# Shaping a minibinder against a rubrerythrin domain

A tryptophan offers its broad ring on the helical surface of the target, a bacterial rubrerythrin diiron-binding domain-containing protein. Around it lies a mixture of hydrophobic and charged side chains, which a 68-residue minibinder meets mainly with its second and third helices. Every structure and outcome here is computed, and none rests on a measurement.

Target sequence: MTSKPEYVDLLNDIRLQEARAGVYLEAWANKTDNKDLKECLSFVAAREYSHGDIFDRRVKELGFDTQEIEDPEFDEKVRVVSSDISDAEKIAWLKESRLRQPTPSVRERYEAAMEDDLVDPLTRSLIRWFTDVENDSVVLMGKVYSEIEKAG

Starting binder: SSFFSFFKSNKLLKRFLENELRSAKEFVEDAADDGGDGDDDDVLSRVLLFLDFLFIDFRNILRFLRKR

Backbone model:
């Protein structure tokens, strides 16, 4: 078993994206004075850290090593959410940054993978679970974002 | 106040538990749909691995609750 399936690279990319999301959401939570936003960011950050740990485990269960791949956009994201600009400005920056995502995005890749018969059944189920949790986090964050945007 | 924080914490915990229950049901259903000749030991292995993922989730949520 010398050949690594391509979807294992996807799992590693999810691991990294989620672990990084935990970091910058936690940094933002530590910075904001908005109590509702702080609580929401802390909760979602805990979910994102969990996802990073889960996909780390799955890569290893499949028999492969995780890989550390740099993302230069990550440092700027942490700097922005840790900065003194308003929460509304941070939300706008994050929304704009999503428009610059490469194609296919990691999300597009895992949405395809959960329906791909070449992906093993347990991994397909894990990705489906993960997608549902991510959709819930988007709903929760969106509600708080909307409240801040109206105030602002 | 602490009263409103308590209700919000309960809402997030409830949301977490509801999502975990739904996800466990969907996971088991997906595992059962996988194949006609599926081995019972293979299904059991998938369930045990999923329980490990739930443990990781609970560990991280407990860290969130303790920070409050």
């Amino acid at each position: 078993m010398t050949s690594k399936p391509e979807y294992v690279d996807l799992l590693n990319d999810i691991r990294l994206q989620e672990a990084r999301a935990g970091v910058y959401l936690e940094a933002w939570a530590n910075k904001t004075d908005n109590k509702d936003l702080k609580e929401c960011l802390s909760f979602v950050a805990a979910r994102e850290y969990s996802h990073g740990d889960i996909f780390d485990r799955r890569v290893k269960e499949l028999g492969f090593d995780t890989q550390e791949i740099e993302d230069p956009e990550f440092d700027e994201k942490v700097r922005v959410v840790s900065s003194d600009i308003s929460d509304a400005e941070k939300i706008a920056w994050l929304k704009e940054s999503r428009l610059r995502q490469p194609t296919p995005s990691v999300r597009e890749r895992y949405e395809a993978a959960m329906e791909d018969d070449l992906v093993d059944p347990l991994t397909r189920s894990l990705i489906r679970w993960f997608t549902d949790v991510e959709n819930d986090s988007v709903v929760l964050m969106g509600k708080v974002y909307s409240e801040i945007e109206k105030a602002g | 106040s602490s009263f409103f924080s308590f209700f919000k914490s309960n809402k997030l915990l409830k949301r977490f538990l509801e999502n975990e229950l739904r996800s466990a049901k969907e996971f088991v259903e997906d595992a059962a749909d996988d194949g006609g000749d599926g081995d019972d030991d293979d299904v059991l292995s998938r369930v045990l691995l999923f329980l490990d993922f739930l443990f990781i989730d609970f560990r991280n949520i407990l860290r969130f609750l303790r920070k409050r």

That tryptophan is the target's W129. Each round makes its replacements on the current lead, the best binder so far, beginning with the starting design.

## Round 1: L12V + F64Q

Binder L12, in helix 2, rests on target E39, F43 and L140; binder F64, in helix 3, touches target S42 and F43. The pair is computed to be unfavorable. No reliable pose emerges, perhaps because hydrophobic cover over target F43 shrinks.

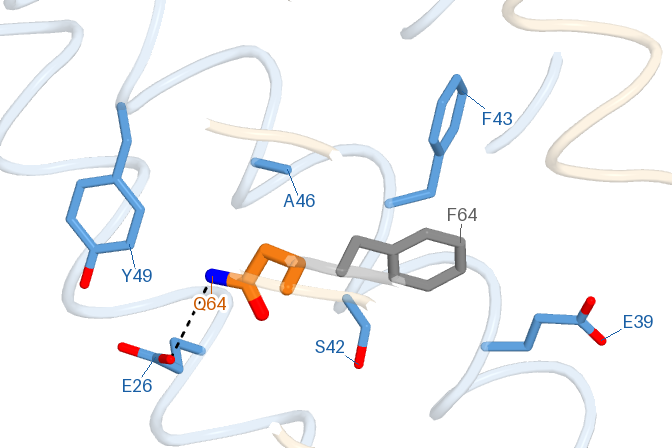
F64Q near target S42 and F43, with the old side chain gray, the new one orange and target residues blue. Here and below, any dashes link polar atoms that lie close in one sampled model; the text goes by what most predictions agree on, which may be fewer bonds.

## Round 2: F53Y

In helix 3, binder F53 lies against target I54, R57, R58 and L126. Tyrosine is predicted to bind better and enters the current lead. Its ring keeps most of that packing, and a new hydrogen bond to target E61 probably explains the gain.

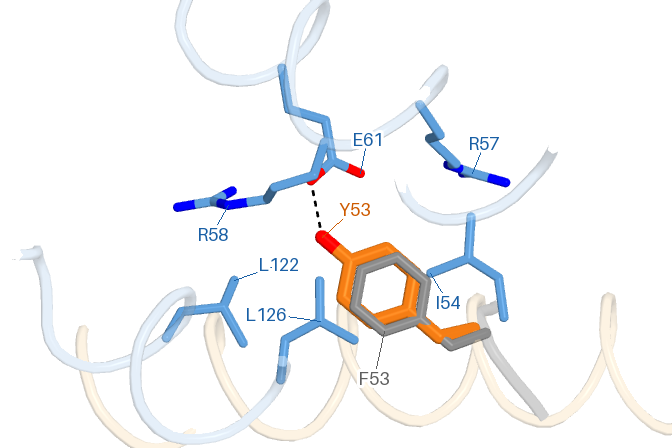
F53Y among target I54, R57, E61 and L126.

## Round 3: I56V

Binder I56 leans on target I54. Predicted binding is about the same with valine, so isoleucine stays. Valine touches target R57 instead, while binder D52 loses its salt bridge to that arginine at little apparent cost.

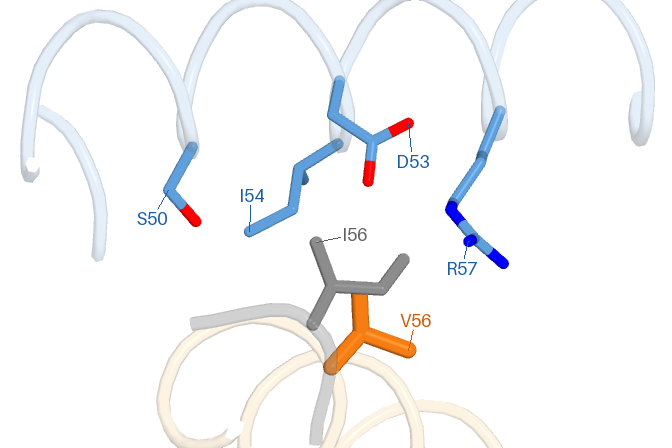
I56V beside target I54 and R57.

## Round 4: N60L + I61Y

Binder N60 touches target S50 and hydrogen-bonds to target D53, while binder I61 meets target F43. The variant is predicted to bind far worse. Leucine lies on target Y49 and S50, and tyrosine remains on F43. Lost polarity at 60 or excess bulk at 61 could be responsible.

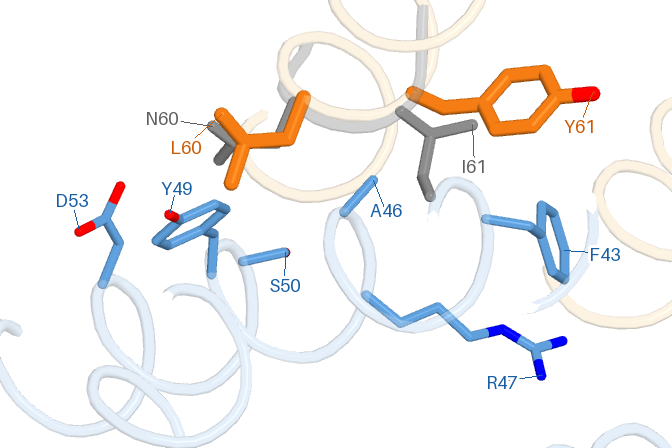
N60L + I61Y facing target F43, Y49, S50 and D53.

## Round 5: R15E + N60L

Binder R15, in helix 2, forms a salt bridge with target D136 and touches L140; binder N60 engages target S50 and D53. This combination is computed to be strongly unfavorable, with no dependable pose. Glutamate may repel target D136, although N60L, common to both large setbacks, is also suspect.

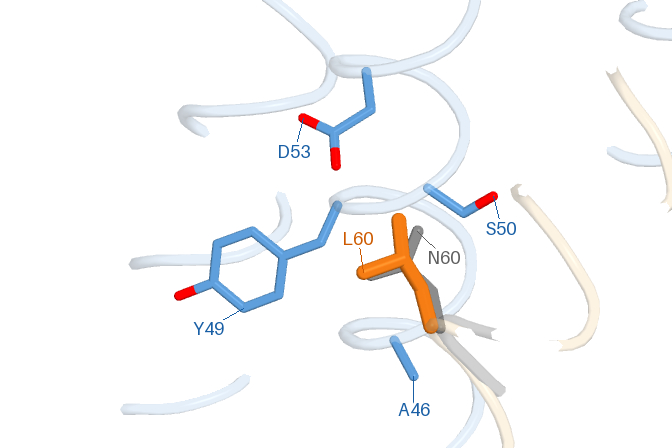
N60L near target Y49, S50 and D53.

## Round 6: S5R

Binder S5, in helix 1, only grazes target E39. The replacement is computed to be neutral and is not kept. Arginine finds no lasting partner, suggesting that this position lies outside the working interface.

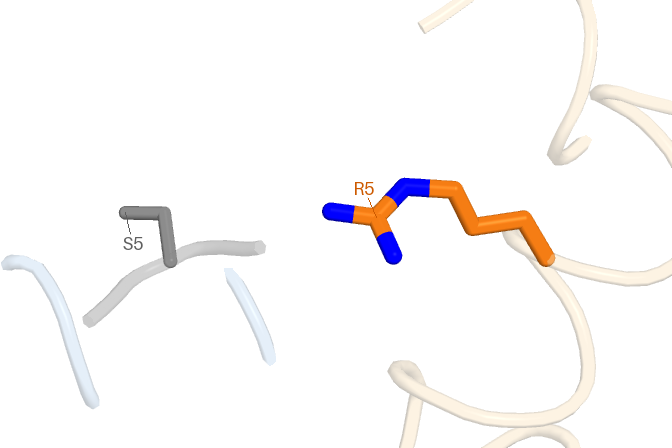
S5R with the old binder laid onto the new pose and no target residue close enough to draw.

## Round 7: F27Y

Binder F27, in helix 2, sits against target L122 and S125. Tyrosine is computed to be favorable and is carried forward. It touches only S125, but binder F50 gains packing on target S125 and L126 as a few other contacts lapse. With no new hydrogen bond, the benefit may come from resettled neighbors.

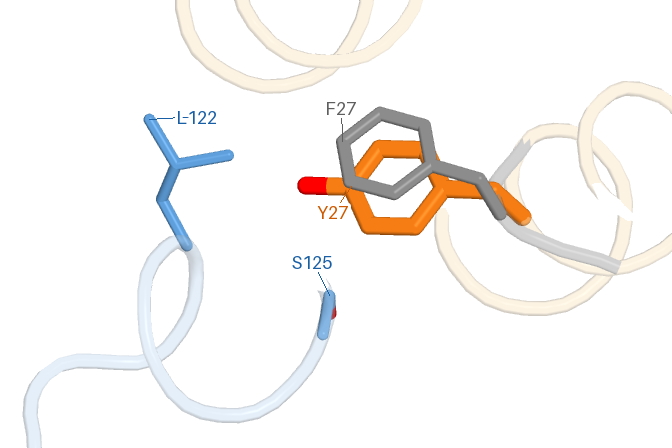
F27Y beside target L122 and S125.

## Round 8: N19F + L54A

Binder N19 hydrogen-bonds to target D136, and binder L54 rests on target W129. Together the replacements are predicted to bind worse. Phenylalanine spreads over target D132, V133 and D136, while alanine loses the tryptophan. The added packing apparently cannot repay what is given up, though neither replacement is isolated.

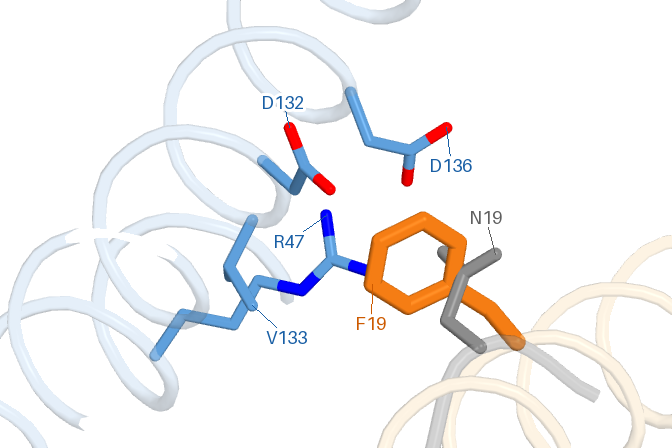
N19F near target D132, V133 and D136.

## Round 9: L54F

Here binder L54, the contact with target W129, changes alone. The result is computed to be unfavorable. Phenylalanine holds no steady target contact, just as alanine held none, so leucine's shape seems to matter more than hydrophobic size.

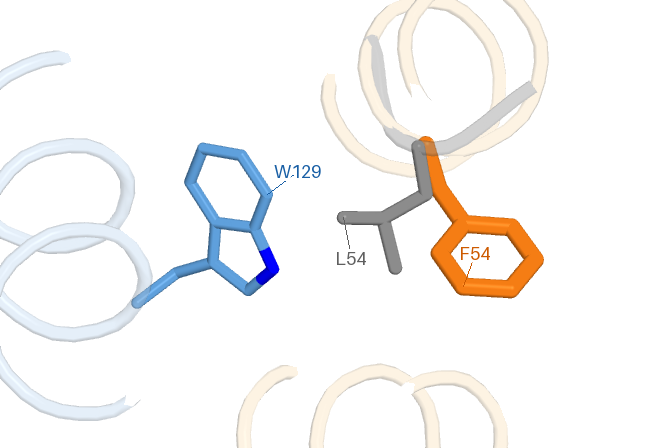
L54F beside target W129.

## Round 10: D57L + R68Y

Binder D57 hydrogen-bonds to target S50 and touches I54 and W129. The binder's terminal R68 pairs with target E26 and touches S42. This variant is predicted to bind far worse and cannot be placed confidently. Removing a hydrogen bond from the middle of the interface is one plausible cause, and losing the terminal charge is another.

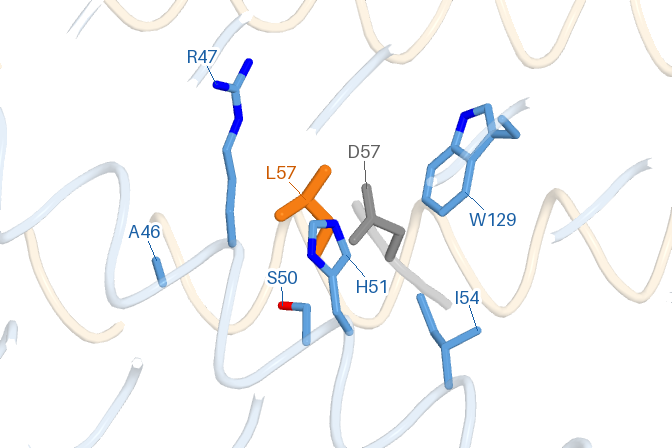
D57L among target S50, I54 and W129.

## Round 11: L12Y + F64R

Binder L12 touches target E39, F43 and L140, and in the current lead F64 lies on target A46, Y49 and S50. The pair is predicted to bind better, and both replacements stay. Tyrosine keeps leucine's contacts and adds target C40. Arginine still lies along target A46 and Y49 while forming a salt bridge with target E26. Either change, or both, could supply the gain.

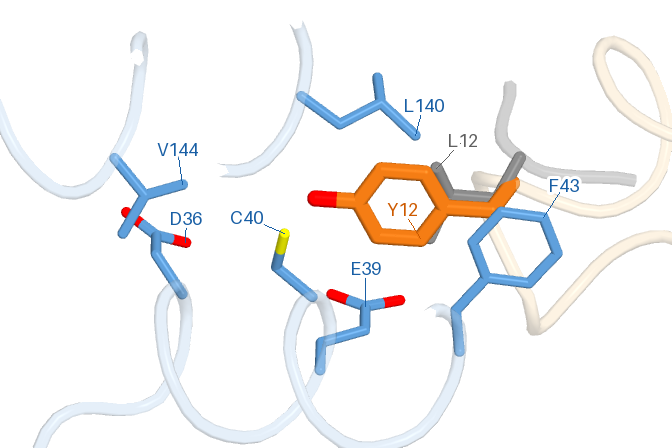
L12Y among target E39, C40, F43 and L140.

## Round 12: R68N

Binder R68 forms a salt bridge with target E26 and contacts S42. Predicted binding hardly moves, and the current lead stands. Asparagine makes no stable contact, so the terminal arginine looks dispensable, at least with binder R64 present. This tentatively points to D57L in round 10.

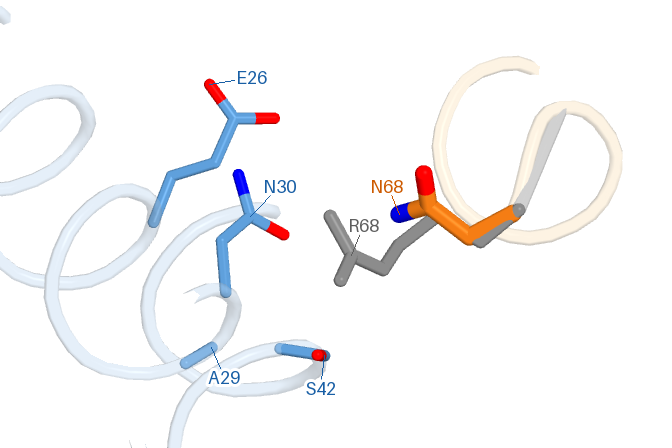
R68N near target E26 and S42.

## Round 13: L65Q

Binder L65, late in helix 3, covers target F43 and A46. Glutamine is computed to make little difference and is not adopted. It merely brushes these residues and target S42, suggesting that close packing here is optional.

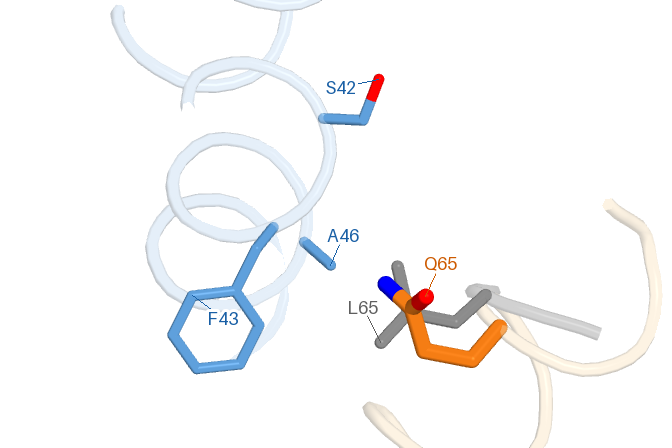
L65Q facing target S42, F43 and A46.

## Round 14: F16E + D57N

Binder F16, in helix 2, touches target F43; binder D57 hydrogen-bonds to target S50 beside I54 and W129. The combination is computed to be favorable and becomes the current lead. Glutamate keeps the F43 contact and adds a salt bridge to target R47, while asparagine preserves aspartate's contacts. The new ion pair may help, as may shedding a charge beside hydrophobic residues; their shares cannot be separated.

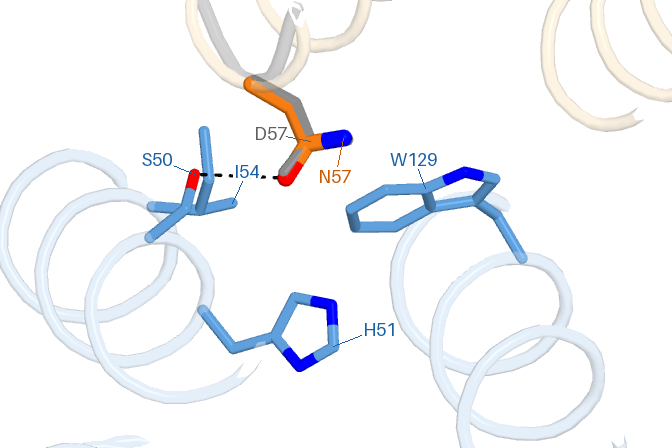
D57N among target S50, H51, I54 and W129.

## Round 15: E20S + Y53E

Binder E20 has no regular target partner, whereas binder Y53 packs against target I54, R58 and L126 and hydrogen-bonds to E61. The design is predicted to bind far worse. Serine skims target W129, glutamate pairs with target R57, and the pose shifts, taking binder L49 and F50 off target L122. Loss of the aromatic ring is the likelier cause.

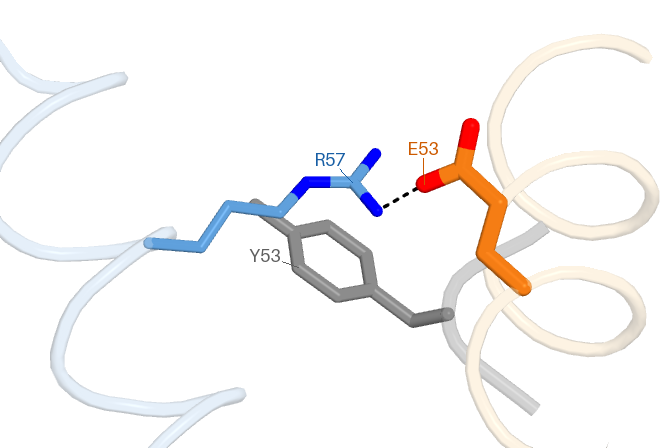
Y53E near target R57, with the old binder laid onto the new pose.

## Round 16: N60Q

Binder N60 now hydrogen-bonds to target S50 and D53. The longer amide leaves predicted binding essentially unchanged, so asparagine remains. Glutamine retains the bond to S50, which may be enough, even though binder R64 loses its salt bridge to target E26.

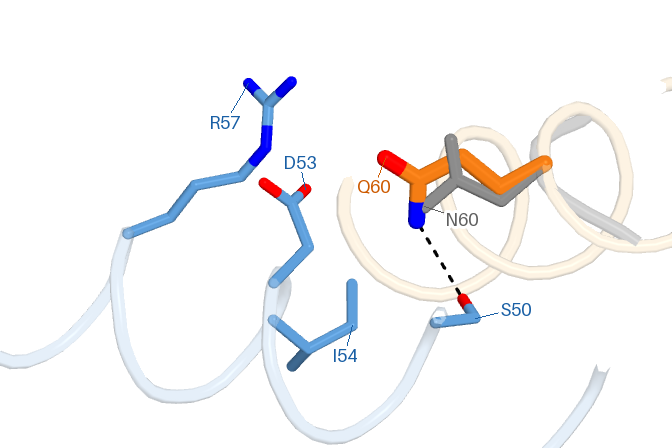
N60Q beside target S50 and D53.

## Round 17: I56Q

Binder I56 touches target I54 and R57. This replacement is computed to be neutral and is set aside. Glutamine stays on I54 and hydrogen-bonds to R57, while binder N60 loses its bond to target D53. As with valine, the position appears tolerant.

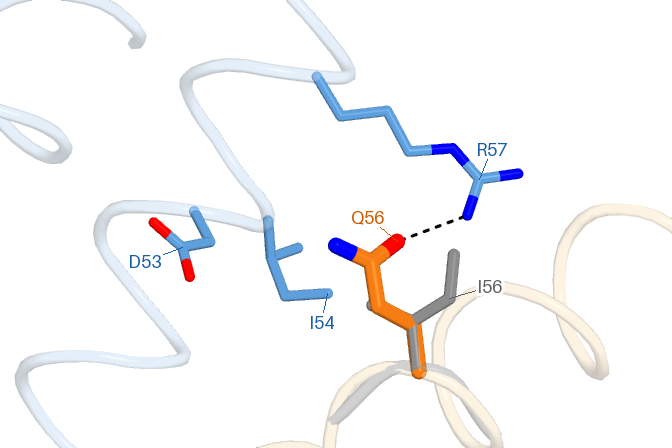
I56Q near target D53, I54 and R57.

## Round 18: Y12R + Y53P

Binder Y12 covers target E39, C40, F43 and L140, and binder Y53 meets target I54, R58, E61 and L126. Replacing both is computed to be strongly unfavorable, and no trustworthy pose results. Both rings disappear, and proline probably also distorts helix 3 because it lacks a backbone hydrogen-bond donor.

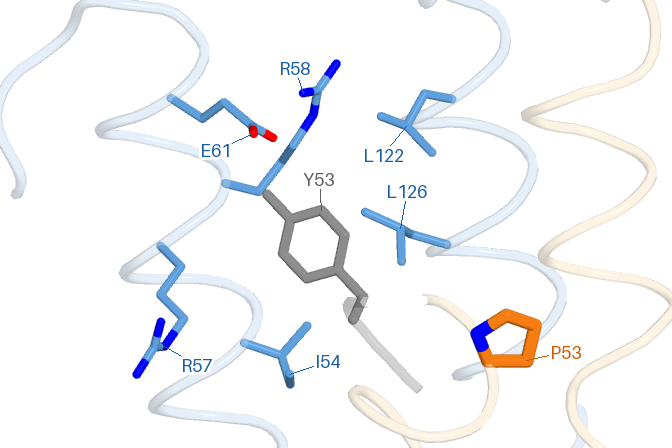
Y53P near target I54, R58, E61 and L126, with the variant laid onto the earlier design's pose.

## Round 19: E16R

Binder E16 touches target F43 and pairs with target R47. With the charge reversed, the design is predicted to bind worse. Arginine sits near target R47 and bridges to target D136, while binder R15 loses its hold on D136 and L140. Repulsion and competition between the binder's adjacent arginines are likely contributors.

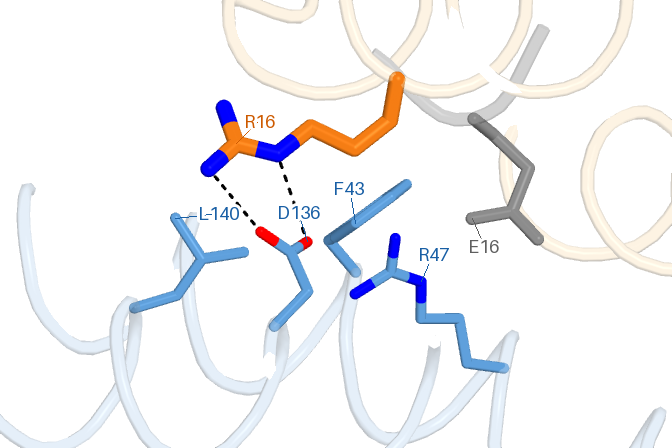
E16R among target F43, R47, D136 and L140.

## The resulting design

The best design is the lead from round 14, carrying L12Y + F16E + F27Y + F53Y + D57N + F64R. It is predicted to bind far better than the start, with a confidently modelled interface.

Final binder: SSFFSFFKSNKYLKRELENELRSAKEYVEDAADDGGDGDDDDVLSRVLLFLDYLFINFRNILRRLRKR

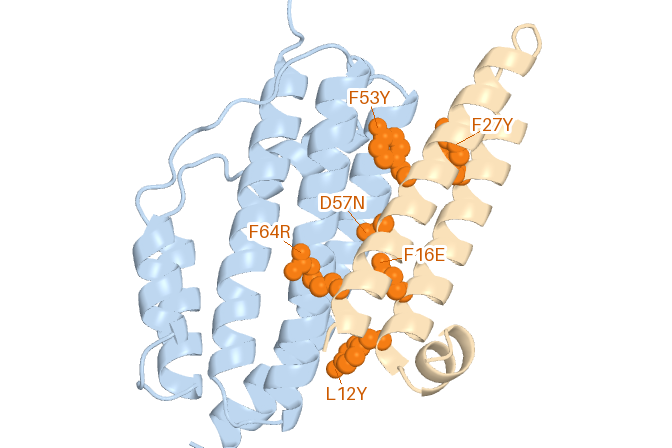
The final complex, with the target pale blue, the binder pale orange and side chains that differ from the start as orange spheres.

## What this target wants from a binder

Along binder helix 3, the predictions favor tyrosine at 53, packing on target I54 and L126 while bonding to target E61. Binder F50 and L54 cover target W129, and neutral amides at 57 and 60 supply hydrogen bonds to target S50. Binder I61 lies on target F43, and arginine at 64 reaches target E26.

On helix 2, they favor tyrosine at 27 beside target S125, tyrosine at 12 over target F43, and complementary charges: binder R15 toward target D136, and binder E16 toward target R47. The gains at 12 and 64, and at 16 and 57, are known only as pairs.

Binder positions 5, 56, 65 and 68 tolerate the replacements tried. The predictions discourage arginine at 16 and phenylalanine at 54. Less certainly, since the evidence comes from paired replacements, they also disfavor removing the ring at 53 or putting leucine at the polar positions 57 and 60.